Mutating a nanobody against UPF0235 protein FRD01_16450

The target is UPF0235 protein FRD01_16450 from Microvenator marinus, possibly a single domain of it. Residues are numbered sequentially along each chain as shown.

Target sequence: MSVFEAKDGGTLIRVYAAPRASKEAVIGEFDGMLKVAVKAPPVDGAANKAFEKFLGKKLGSPVTLVSGASGRRKVFWVEMDPEDVAARLA

Starting nanobody sequence: EVQLVESGGGVVQPGGSLRLSCAASGSISSSYRMAWYRQAPGKQRELVALIGSRNLRLSADSVKGRFTISRVNAKDTVYLQMNSLRPEDTALYYCYMSQWPGGDDEDYWGQGTLVTVSS

Predicted complex (target, then binder):
Amino acid sequence: MSVFEAKDGGTLIRVYAAPRASKEAVIGEFDGMLKVAVKAPPVDGAANKAFEKFLGKKLGSPVTLVSGASGRRKVFWVEMDPEDVAARLA
Amino acid sequence: EVQLVESGGGVVQPGGSLRLSCAASGSISSSYRMAWYRQAPGKQRELVALIGSRNLRLSADSVKGRFTISRVNAKDTVYLQMNSLRPEDTALYYCYMSQWPGGDDEDYWGQGTLVTVSS
């Protein structure tokens, strides 16, 4: 599966979540997913919100969690072409 | 500050249709997105459909082909057309708005409108 997949005119971003990290960063690819670290603890959506904010800031466009609210495998969506998403997150 | 008012919920038989609406008022920025979430008893709140600031629309797989989100930008109002309703669609449906970009994301939720699908 591709890390970035075109969907509904935007892009799905497959993320492997690393919450409770010392730094917020895109770490690399893992198992067909983009490994992303945030500082927020994995409590009730605090981490999910942190992932949305981090990715949104990197992309300059709002990012929405689509699936994986309670797991490490998360899927987000953004109103942005896959090529642009890949370039900004590389 | 933004206020969201939902309407259109009710009781409907399987296979029926409902149209939910959500009107936003207050300090609305030029860049916002609106969505419908739902929460059934004992389950987590889940995204149903979203319309972004560029009017791209996303639907959950469970409702794809049956639910359609739309927006009337002049009125800051979003609709959810729900067709071919099933008992598993029974839930409290929440309107959501997020304003972006800002220093802090501003998330707003309605109080919810109940949809019951039962024979």
């Amino acid at each position: 599966m591709s890390v970035f997949e075109a969907k509904d005119g935007g892009t799905l971003i497959r993320v492997y979540a690393a919450p409770r990290a010392s730094k917020e960063a895109v770490i690399g690819e893992f198992d067909g997913m983009l490994k992303v670290a945030v500082k927020a603890p994995p409590v009730d959506g605090a981490a999910n919100k942190a992932f949305e904010k981090f990715l949104g800031k990197k992309l300059g466009s709002p990012v929405t969690l689509v699936s994986g609210a309670s797991g490490r495998r998360k899927v987000f969506w953004v109103e942005m072409d896959p090529e642009d998403v890949a370039a900004r997150l590389a | 500050e933004v206020q969201l008012v939902e309407s259109g919920g009710g009781v409907v038989q399987p296979g029926g249709s409902l149209r939910l609406s959500c009107a936003a008022s207050g300090s609305i920025s030029s860049s916002y997105r609106m969505a419908w979430y739902r929460q059934a008893p004992g389950k987590q709140r889940e995204l149903v459909a979203l319309i972004g600031s560029r009017n791209l629309r996303l639907s959950a797989d469970s409702v794809k082909g049956r639910f359609t989100i739309s927006r009337v930008n002049a009125k800051d109002t979003v609709y959810l057309q729900m067709n071919s309703l099933r008992p598993e669609d029974t839930a409290l449906y929440y309107c959501y708005m997020s304003q972006w970009p800002g220093g802090d994301d501003e998330d707003y939720w309605g109080q919810g409108t109940l949809v019951t699908v039962s024979s």

Every structure, contact and outcome described here is computed by a structure prediction model; no assay has measured any of it.

1. Step 1 combines R33W in CDR1, L58W in CDR2 and D105N in CDR3. The predicted effect is strongly negative, and the working design stays the starting nanobody. There, the R33 side chain hydrogen-bonds to the target's T64 and to the backbone of V63 while resting on P62. L58 lies against the target's K7, D8 and W77, and D105 against K53. The model does not settle on a pose for the triple mutant, so there are no new contacts to compare. The added bulk of two tryptophans may be part of the problem, but the three mutations cannot be separated.

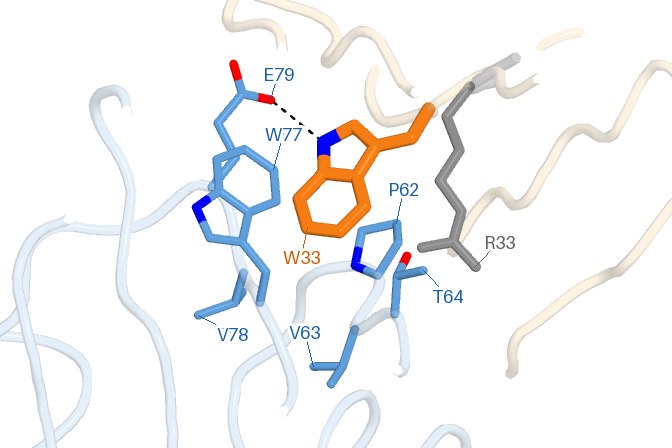
Close-up of R33W, with the old side chain in gray, the new one in orange and target residues including P62, V63, T64 and W77 in blue. The close-ups each come from a single predicted structure, whose polar contacts are dashed; only those that persist from model to model count as bonds in the text.

2. Step 2 makes one mutation in CDR3, D105Q. On its own it has a strongly negative predicted effect, so D105 stays. In the working design this aspartate sits against the target's K53, on a helix that also carries K49 and K57. Glutamine is similar in shape to an acid but has no charge, and losing a negative group beside a lysine is a plausible reason for the drop. The variant's own pose is too uncertain to show what Q105 would touch.

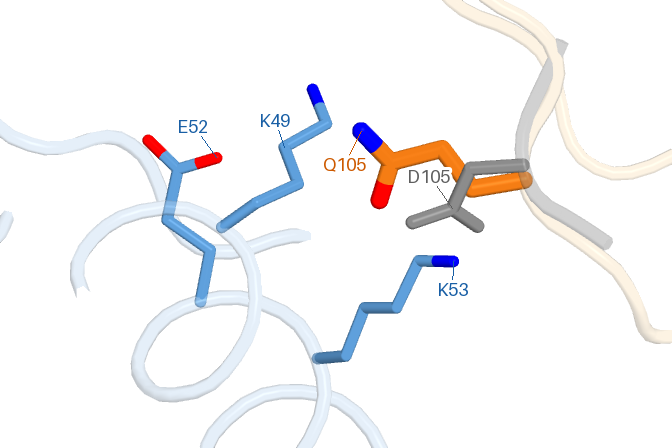
Close-up of D105Q, with the variant laid onto the earlier design's pose, near the target's K49, E52 and K53.

3. Step 3 is R54Y, in CDR2. The predicted effect is strongly negative, and the mutation is dropped. R54 is closely engaged with the target's E79: its backbone hydrogen-bonds to that residue, its side chain hydrogen-bonds to the E79 backbone, and the two residues pack together. Tyrosine is large enough to fill space here but carries no positive charge to set against the glutamate, which probably counts against it. Again the model gives no dependable placement for the mutant.

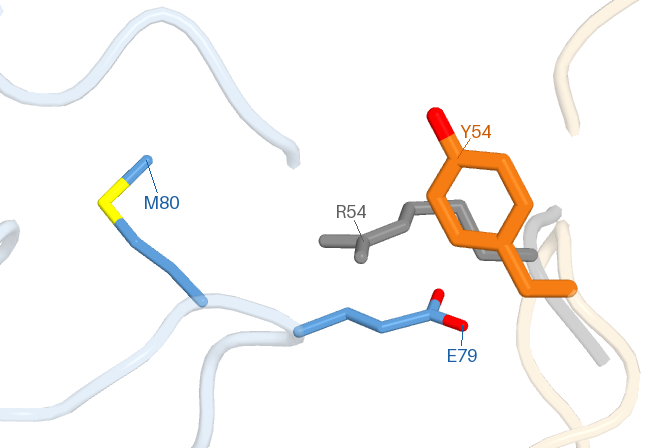
Close-up of R54Y beside the target's E79 and M80.

4. Step 4 brings together R54K and R57Y in CDR2 with D105E in CDR3. The trio is rejected, its predicted effect strongly negative. Two of the swaps keep their charge: lysine is still positive near the target's E79, and glutamate is still negative near K53. The third replaces R57, which makes only slight contact with the target's D8. With the mutant's pose unresolved, the contacts do not explain the size of the loss, nor can it be assigned to any one of the three.

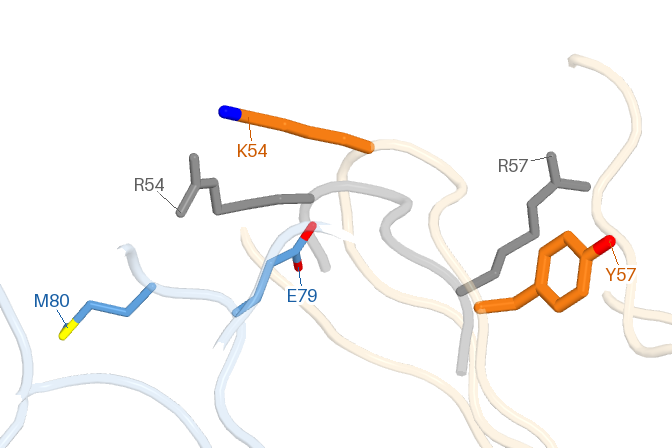
Close-up of R54K and R57Y, with the target's E79 and M80.

5. Step 5 puts two acids into the binding surface, R33D in CDR1 and L50D in CDR2. The predicted effect is strongly negative, and the starting nanobody remains the working design. R33 supplies the contacts with P62, V63 and T64 described in step 1, while L50 packs on the target's T64 and W77. A charged carboxylate is a poor match for the greasy face of a tryptophan, a likely reason for at least part of the loss. No reliable pose emerges, and the two mutations were not tried apart.

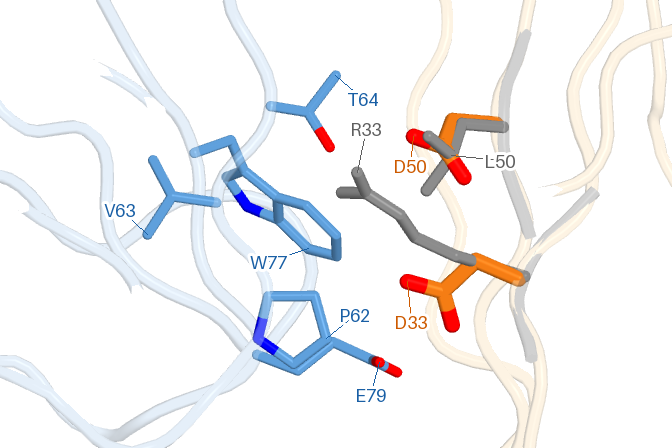
Close-up of R33D and L50D, with the variant laid onto the earlier design's pose, near the target's P62, T64 and W77.

6. Step 6 pairs S31N in CDR1 with L56G in CDR2. The predicted effect is positive, and both mutations are carried forward. S31 had no lasting contact with the target; the N31 side chain hydrogen-bonds to S61 and to the backbone of G60, and also rests on S61. L56 had packed on the target's G9, W77 and E79. G56 gives up that packing but keeps its backbone hydrogen bond to E79. Elsewhere R33 loses its bond to the V63 backbone, and D61 its salt bridge with the target's K7. Asparagine's larger polar side chain probably helps it reach the G60–S61 loop, though the gain belongs to the pair.

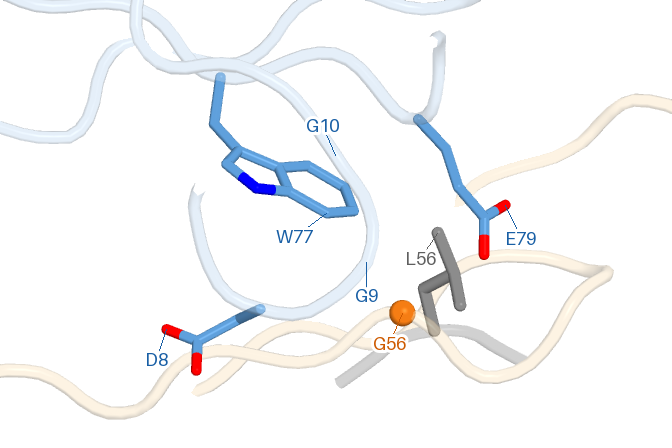
Close-up of L56G, with the target's D8, G9, W77 and E79.

7. Step 7 changes only CDR1, with R33I. The predicted effect is strongly positive, and I33 joins the working design. Just before this step, R33 packs on the target's P62 and T64 and hydrogen-bonds to T64. Isoleucine keeps the packing and loses the hydrogen bond, while N31 no longer packs on S61 but keeps its own hydrogen bonds. The likely reason is that an uncharged, hydrophobic side chain suits the surface around P62 better than arginine does. As a single mutation, it can take the credit.

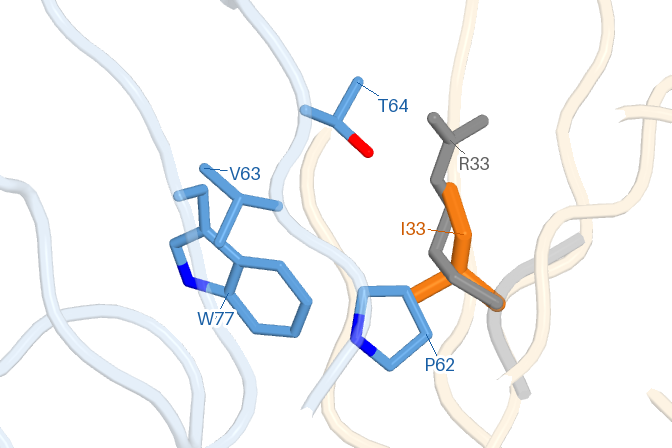
Close-up of R33I, with the target's P62, V63, T64 and W77.

8. Step 8 combines L58I in CDR2 with S98R and D107S in CDR3. The predicted effect is negative, so the working design is unchanged. I58 still packs on the target's V66 and W77 and adds D8. R98 gains a salt bridge with E52 and a side-chain hydrogen bond to the V63 backbone, where S98 had only grazed P62. S107, however, touches nothing steadily, whereas D107 forms a salt bridge with the target's K49, despite also lying near the like-charged E52. Losing that salt bridge may outweigh the new contacts, but the bundle leaves this open.

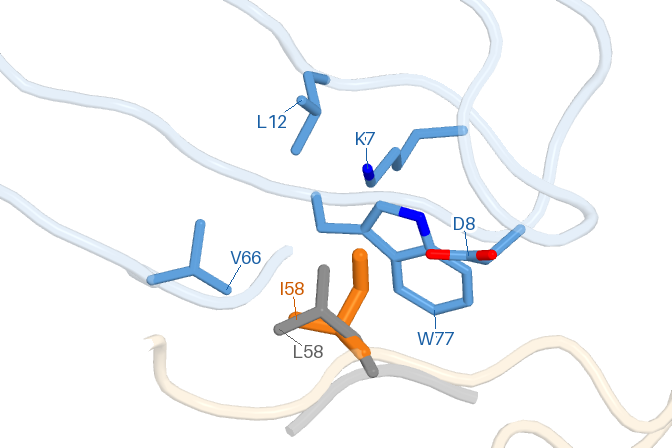
Close-up of L58I, with the target's D8, L12, V66 and W77.

9. Step 9 joins R57T in CDR2 to W100M in CDR3. The predicted effect is neutral, and the working design keeps R57 and W100. Position 57 bonds to the target's D8 backbone to backbone, and T57 does the same. W100 packs on the target's K57, G60, S61 and P62; M100 covers K57, S61 and P62, exchanging G60 for G56. Methionine is also sizeable and hydrophobic, which probably explains why so much of the contact survives.

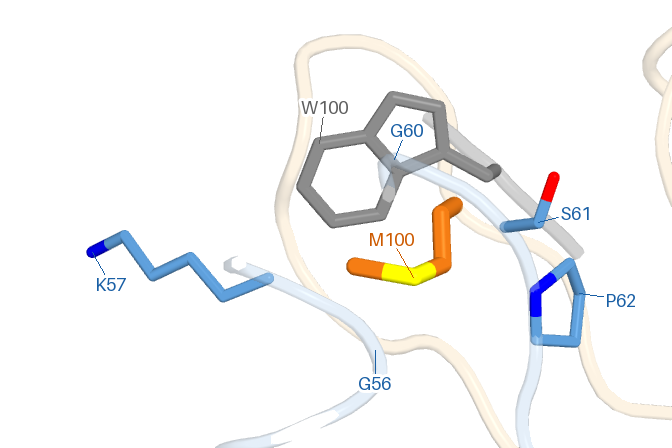
Close-up of W100M, with the target's G56, K57, G60, S61 and P62.

10. Step 10 tests R57T alone. Its predicted effect is neutral too, and it is not carried forward. The backbone-to-backbone hydrogen bond with the target's D8 remains, and the only other shift is I33 moving its packing from T64 to W77. Since the backbone does the work at this position, the change from a long, charged side chain to a short, polar one probably matters little.

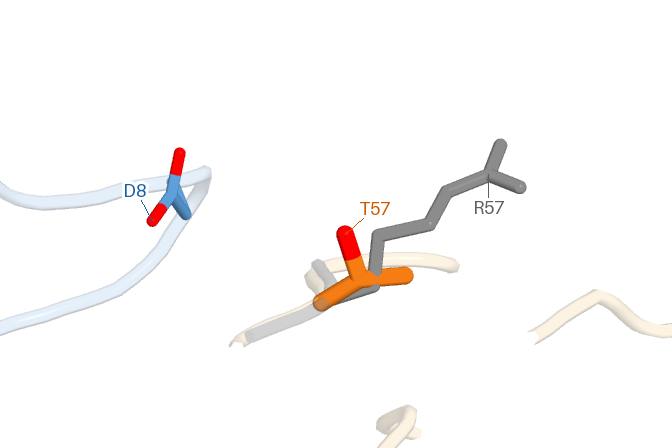
Close-up of R57T, with the target's D8.

11. Step 11 takes N31Q in CDR1 together with S53N in CDR2. The predicted effect is negative, and neither is kept. Q31 still hydrogen-bonds to the backbone of the target's G60 but loses the bond to S61. N53 keeps the backbone hydrogen bond to E79 that S53 makes. Glutamine is one carbon longer than asparagine, so it may fit the G60–S61 loop less well; still, the two mutations were made together, and N53 could contribute in ways the contacts do not show.

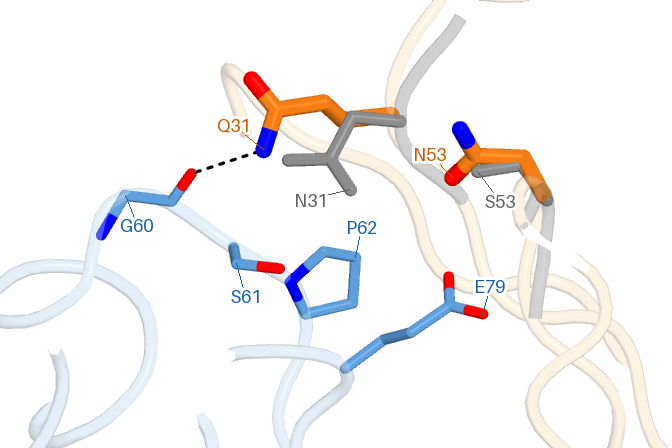
Close-up of N31Q and S53N, with the target's G60, S61, P62 and E79.

12. Step 12 sets N31D in CDR1 beside G56P in CDR2. The predicted effect is strongly negative, and the working design stands. D31 keeps the hydrogen bond to the target's S61 but not the one to the G60 backbone. P56 packs on W77 and E79, yet its backbone hydrogen bond to E79 is gone, as are N55's to E79 and R57's to D8. Proline's rigid ring plausibly disturbs this run of backbone bonds, although D31 may share the blame.

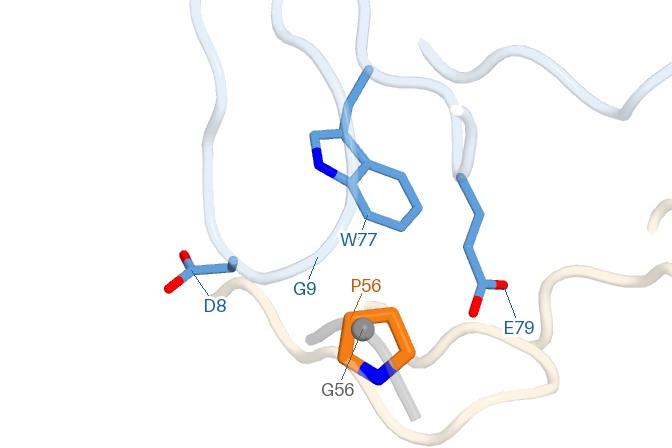
Close-up of G56P, with the target's D8, G9, W77 and E79.

13. Step 13 brings together I33V in CDR1, R57T in CDR2 and W100M in CDR3. The predicted effect is neutral, and the working design does not change. V33 packs only on the target's P62, without the T64 contact of I33. T57 retains the backbone bond to D8, M100 packs on G56, S61 and P62, and D105 gains a salt bridge with the target's K49. Valine is smaller than isoleucine but just as hydrophobic in character, which may be why the trimmed contact costs nothing visible.

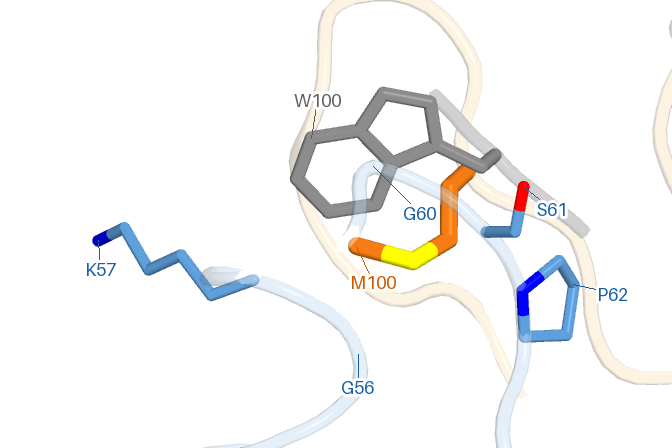
Close-up of W100M within the I33V, R57T, W100M variant, with the target's G56, K57, G60, S61 and P62.

14. Step 14 isolates W100M. The predicted effect is neutral, and W100 remains in the working design. M100 gives up the target's K57 and G60, picks up G56, and holds on to S61 and P62; D105 again forms a salt bridge with K49. The position seems to accept either a broad aromatic or a flexible hydrophobic side chain, probably because both can cover the surface around P62.

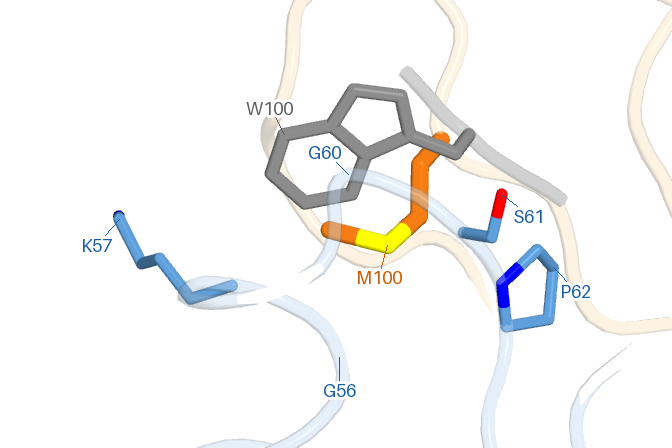
Close-up of W100M as a single mutation, with the target's G56, K57, G60, S61 and P62.

15. Step 15 couples I33T in CDR1 with G56V in CDR2. The predicted effect is strongly negative, and both are discarded. T33 only brushes the target's P62, T64 and W77. V56 packs on G9, W77 and E79 and keeps its own backbone hydrogen bond to E79, but the neighboring backbone bonds, N55 to E79 and R57 to D8, disappear. Threonine's more polar side chain probably suits the hydrophobic surface less well than isoleucine, though the change at 56 may matter as much.

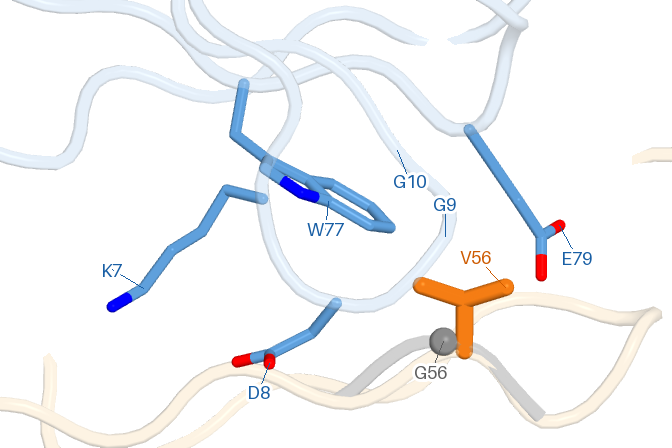
Close-up of G56V, with the target's D8, G9, W77 and E79.

16. Step 16 combines N31S and I33M in CDR1 with L50I in CDR2. The predicted effect is negative, leaving the working design as it was. M33 still packs on the target's P62 and T64, and I50 on T64 and W77, just as the originals do. The visible loss is at position 31, where serine only skims the G60–P62 loop and makes neither of asparagine's hydrogen bonds. Serine's shorter side chain is the likeliest reason, but no single mutation is isolated.

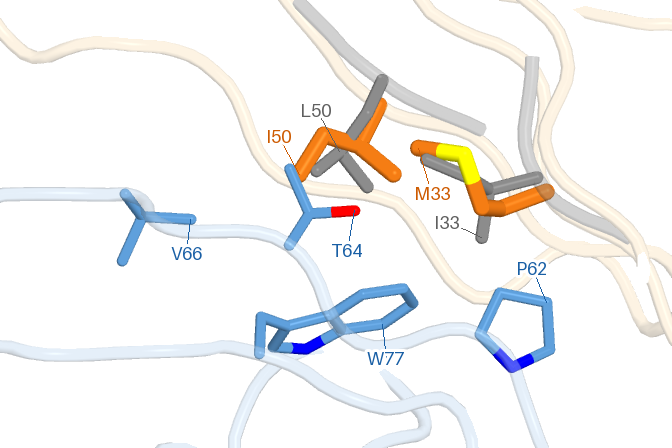
Close-up of L50I and I33M, with the target's P62, T64, V66 and W77.

17. Step 17 joins R57T in CDR2 to W100M and D105Q in CDR3. The predicted effect is positive, and all three enter the working design. T57 keeps the backbone bond to the target's D8, and M100 packs on G56, G60, S61 and P62. D105 had no steady contact in the working design; Q105 packs on P62, and its side chain hydrogen-bonds to the V63 backbone. D104 gains a salt bridge with K57, while N31 loses its bond to the G60 backbone. Because R57T with W100M was neutral in step 9, the gain appears to depend on adding D105Q. The same mutation failed in step 2, when D105 still sat against K53, so its value seems to depend on its surroundings.

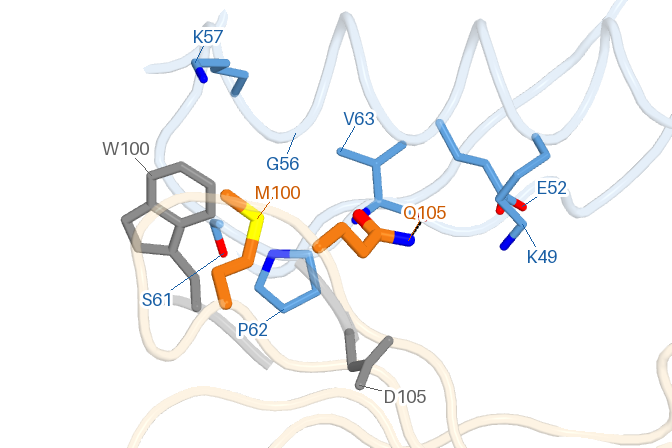
Close-up of W100M and D105Q, with the target's K49, G56, S61, P62 and V63.

18. Step 18 groups Y32M and I33M in CDR1 with G56H in CDR2. The predicted effect is negative, and the working design is retained. M32, like Y32, has only slight contact with the target. M33 packs on P62 and T64 but leaves V63 and W77. H56 gains packing on D8, G9, W77 and E79 and a side-chain hydrogen bond to E79, yet R54 loses its salt bridge with E79 and N55 its backbone bond there. Histidine's bulk may disrupt its neighbors more than its own contacts repay, though the CDR1 changes could also contribute.

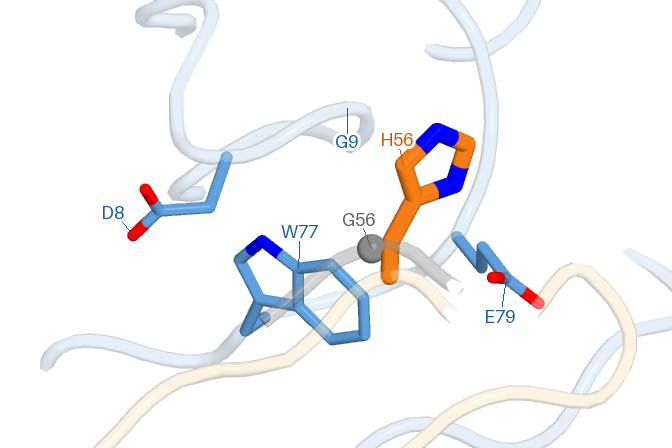
Close-up of G56H, with the target's D8, G9, W77 and E79.

19. Step 19 pairs S53K in CDR2 with D107Y in CDR3. The predicted effect is negative, and neither is adopted. The binder's new K53 keeps the backbone hydrogen bond to the target's E79. Y107 packs on the target's K49 and K53 and hydrogen-bonds to E52, but the salt bridge from D107 to K49 is lost, and M100 no longer packs on G60. Removing a negative charge opposite K49 is the likely cost, with S53K a possible contributor.

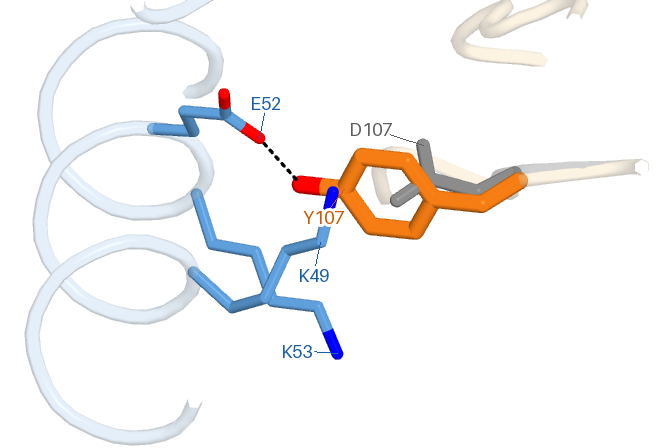
Close-up of D107Y, with the target's K49, E52 and K53.

The best design overall is therefore the one reached in step 17, carrying S31N, R33I, L56G, R57T, W100M and D105Q. Against the starting nanobody, its predicted effect is strongly positive.

Final nanobody sequence: EVQLVESGGGVVQPGGSLRLSCAASGSISSNYIMAWYRQAPGKQRELVALIGSRNGTLSADSVKGRFTISRVNAKDTVYLQMNSLRPEDTALYYCYMSQMPGGDQEDYWGQGTLVTVSS

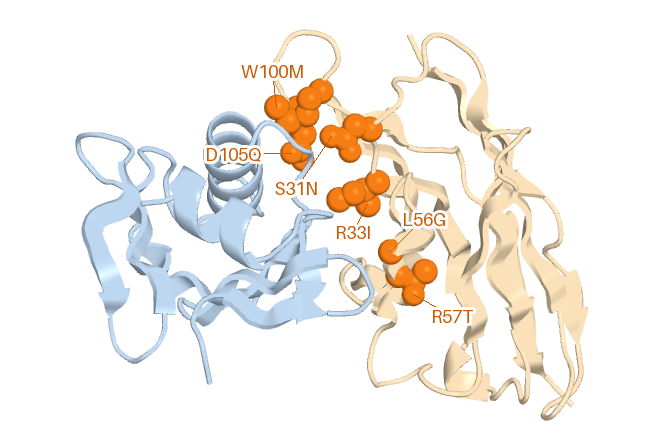
The whole final complex, with the target in pale blue, the binder in pale orange and the side chains that differ from the start as orange spheres.

For this target, the predictions favor a hydrophobic center bordered by polar and charged contacts. Position 33 wants a compact hydrophobic side chain against the target's P62; isoleucine clearly improves on arginine, and valine appears to be tolerated. L50 and L58 pack around W77, with T64 and V66 nearby, and an acid at 50 is best avoided. At 100, tryptophan and methionine do equally well over P62 and S61.

Along the E79 edge, the backbone of CDR2 carries much of the binding. R54 adds a positive charge there, and replacing it with tyrosine is strongly unfavorable. Glycine looks best at 56: proline, valine and histidine all came with lost neighboring bonds and worse predictions, though always alongside other mutations. At 57 the backbone bond to D8 matters more than the side chain, as arginine and threonine perform alike.

Asparagine is favored at 31, facing G60 and S61; glutamine, aspartate and serine all appeared in losing combinations. An acid at 107 is favored opposite K49, since serine and tyrosine fared no better in theirs. Position 105 depends on context: glutamine hurts the starting nanobody but seems to help once the surrounding interface has changed, so it is worth retesting whenever its neighbors change.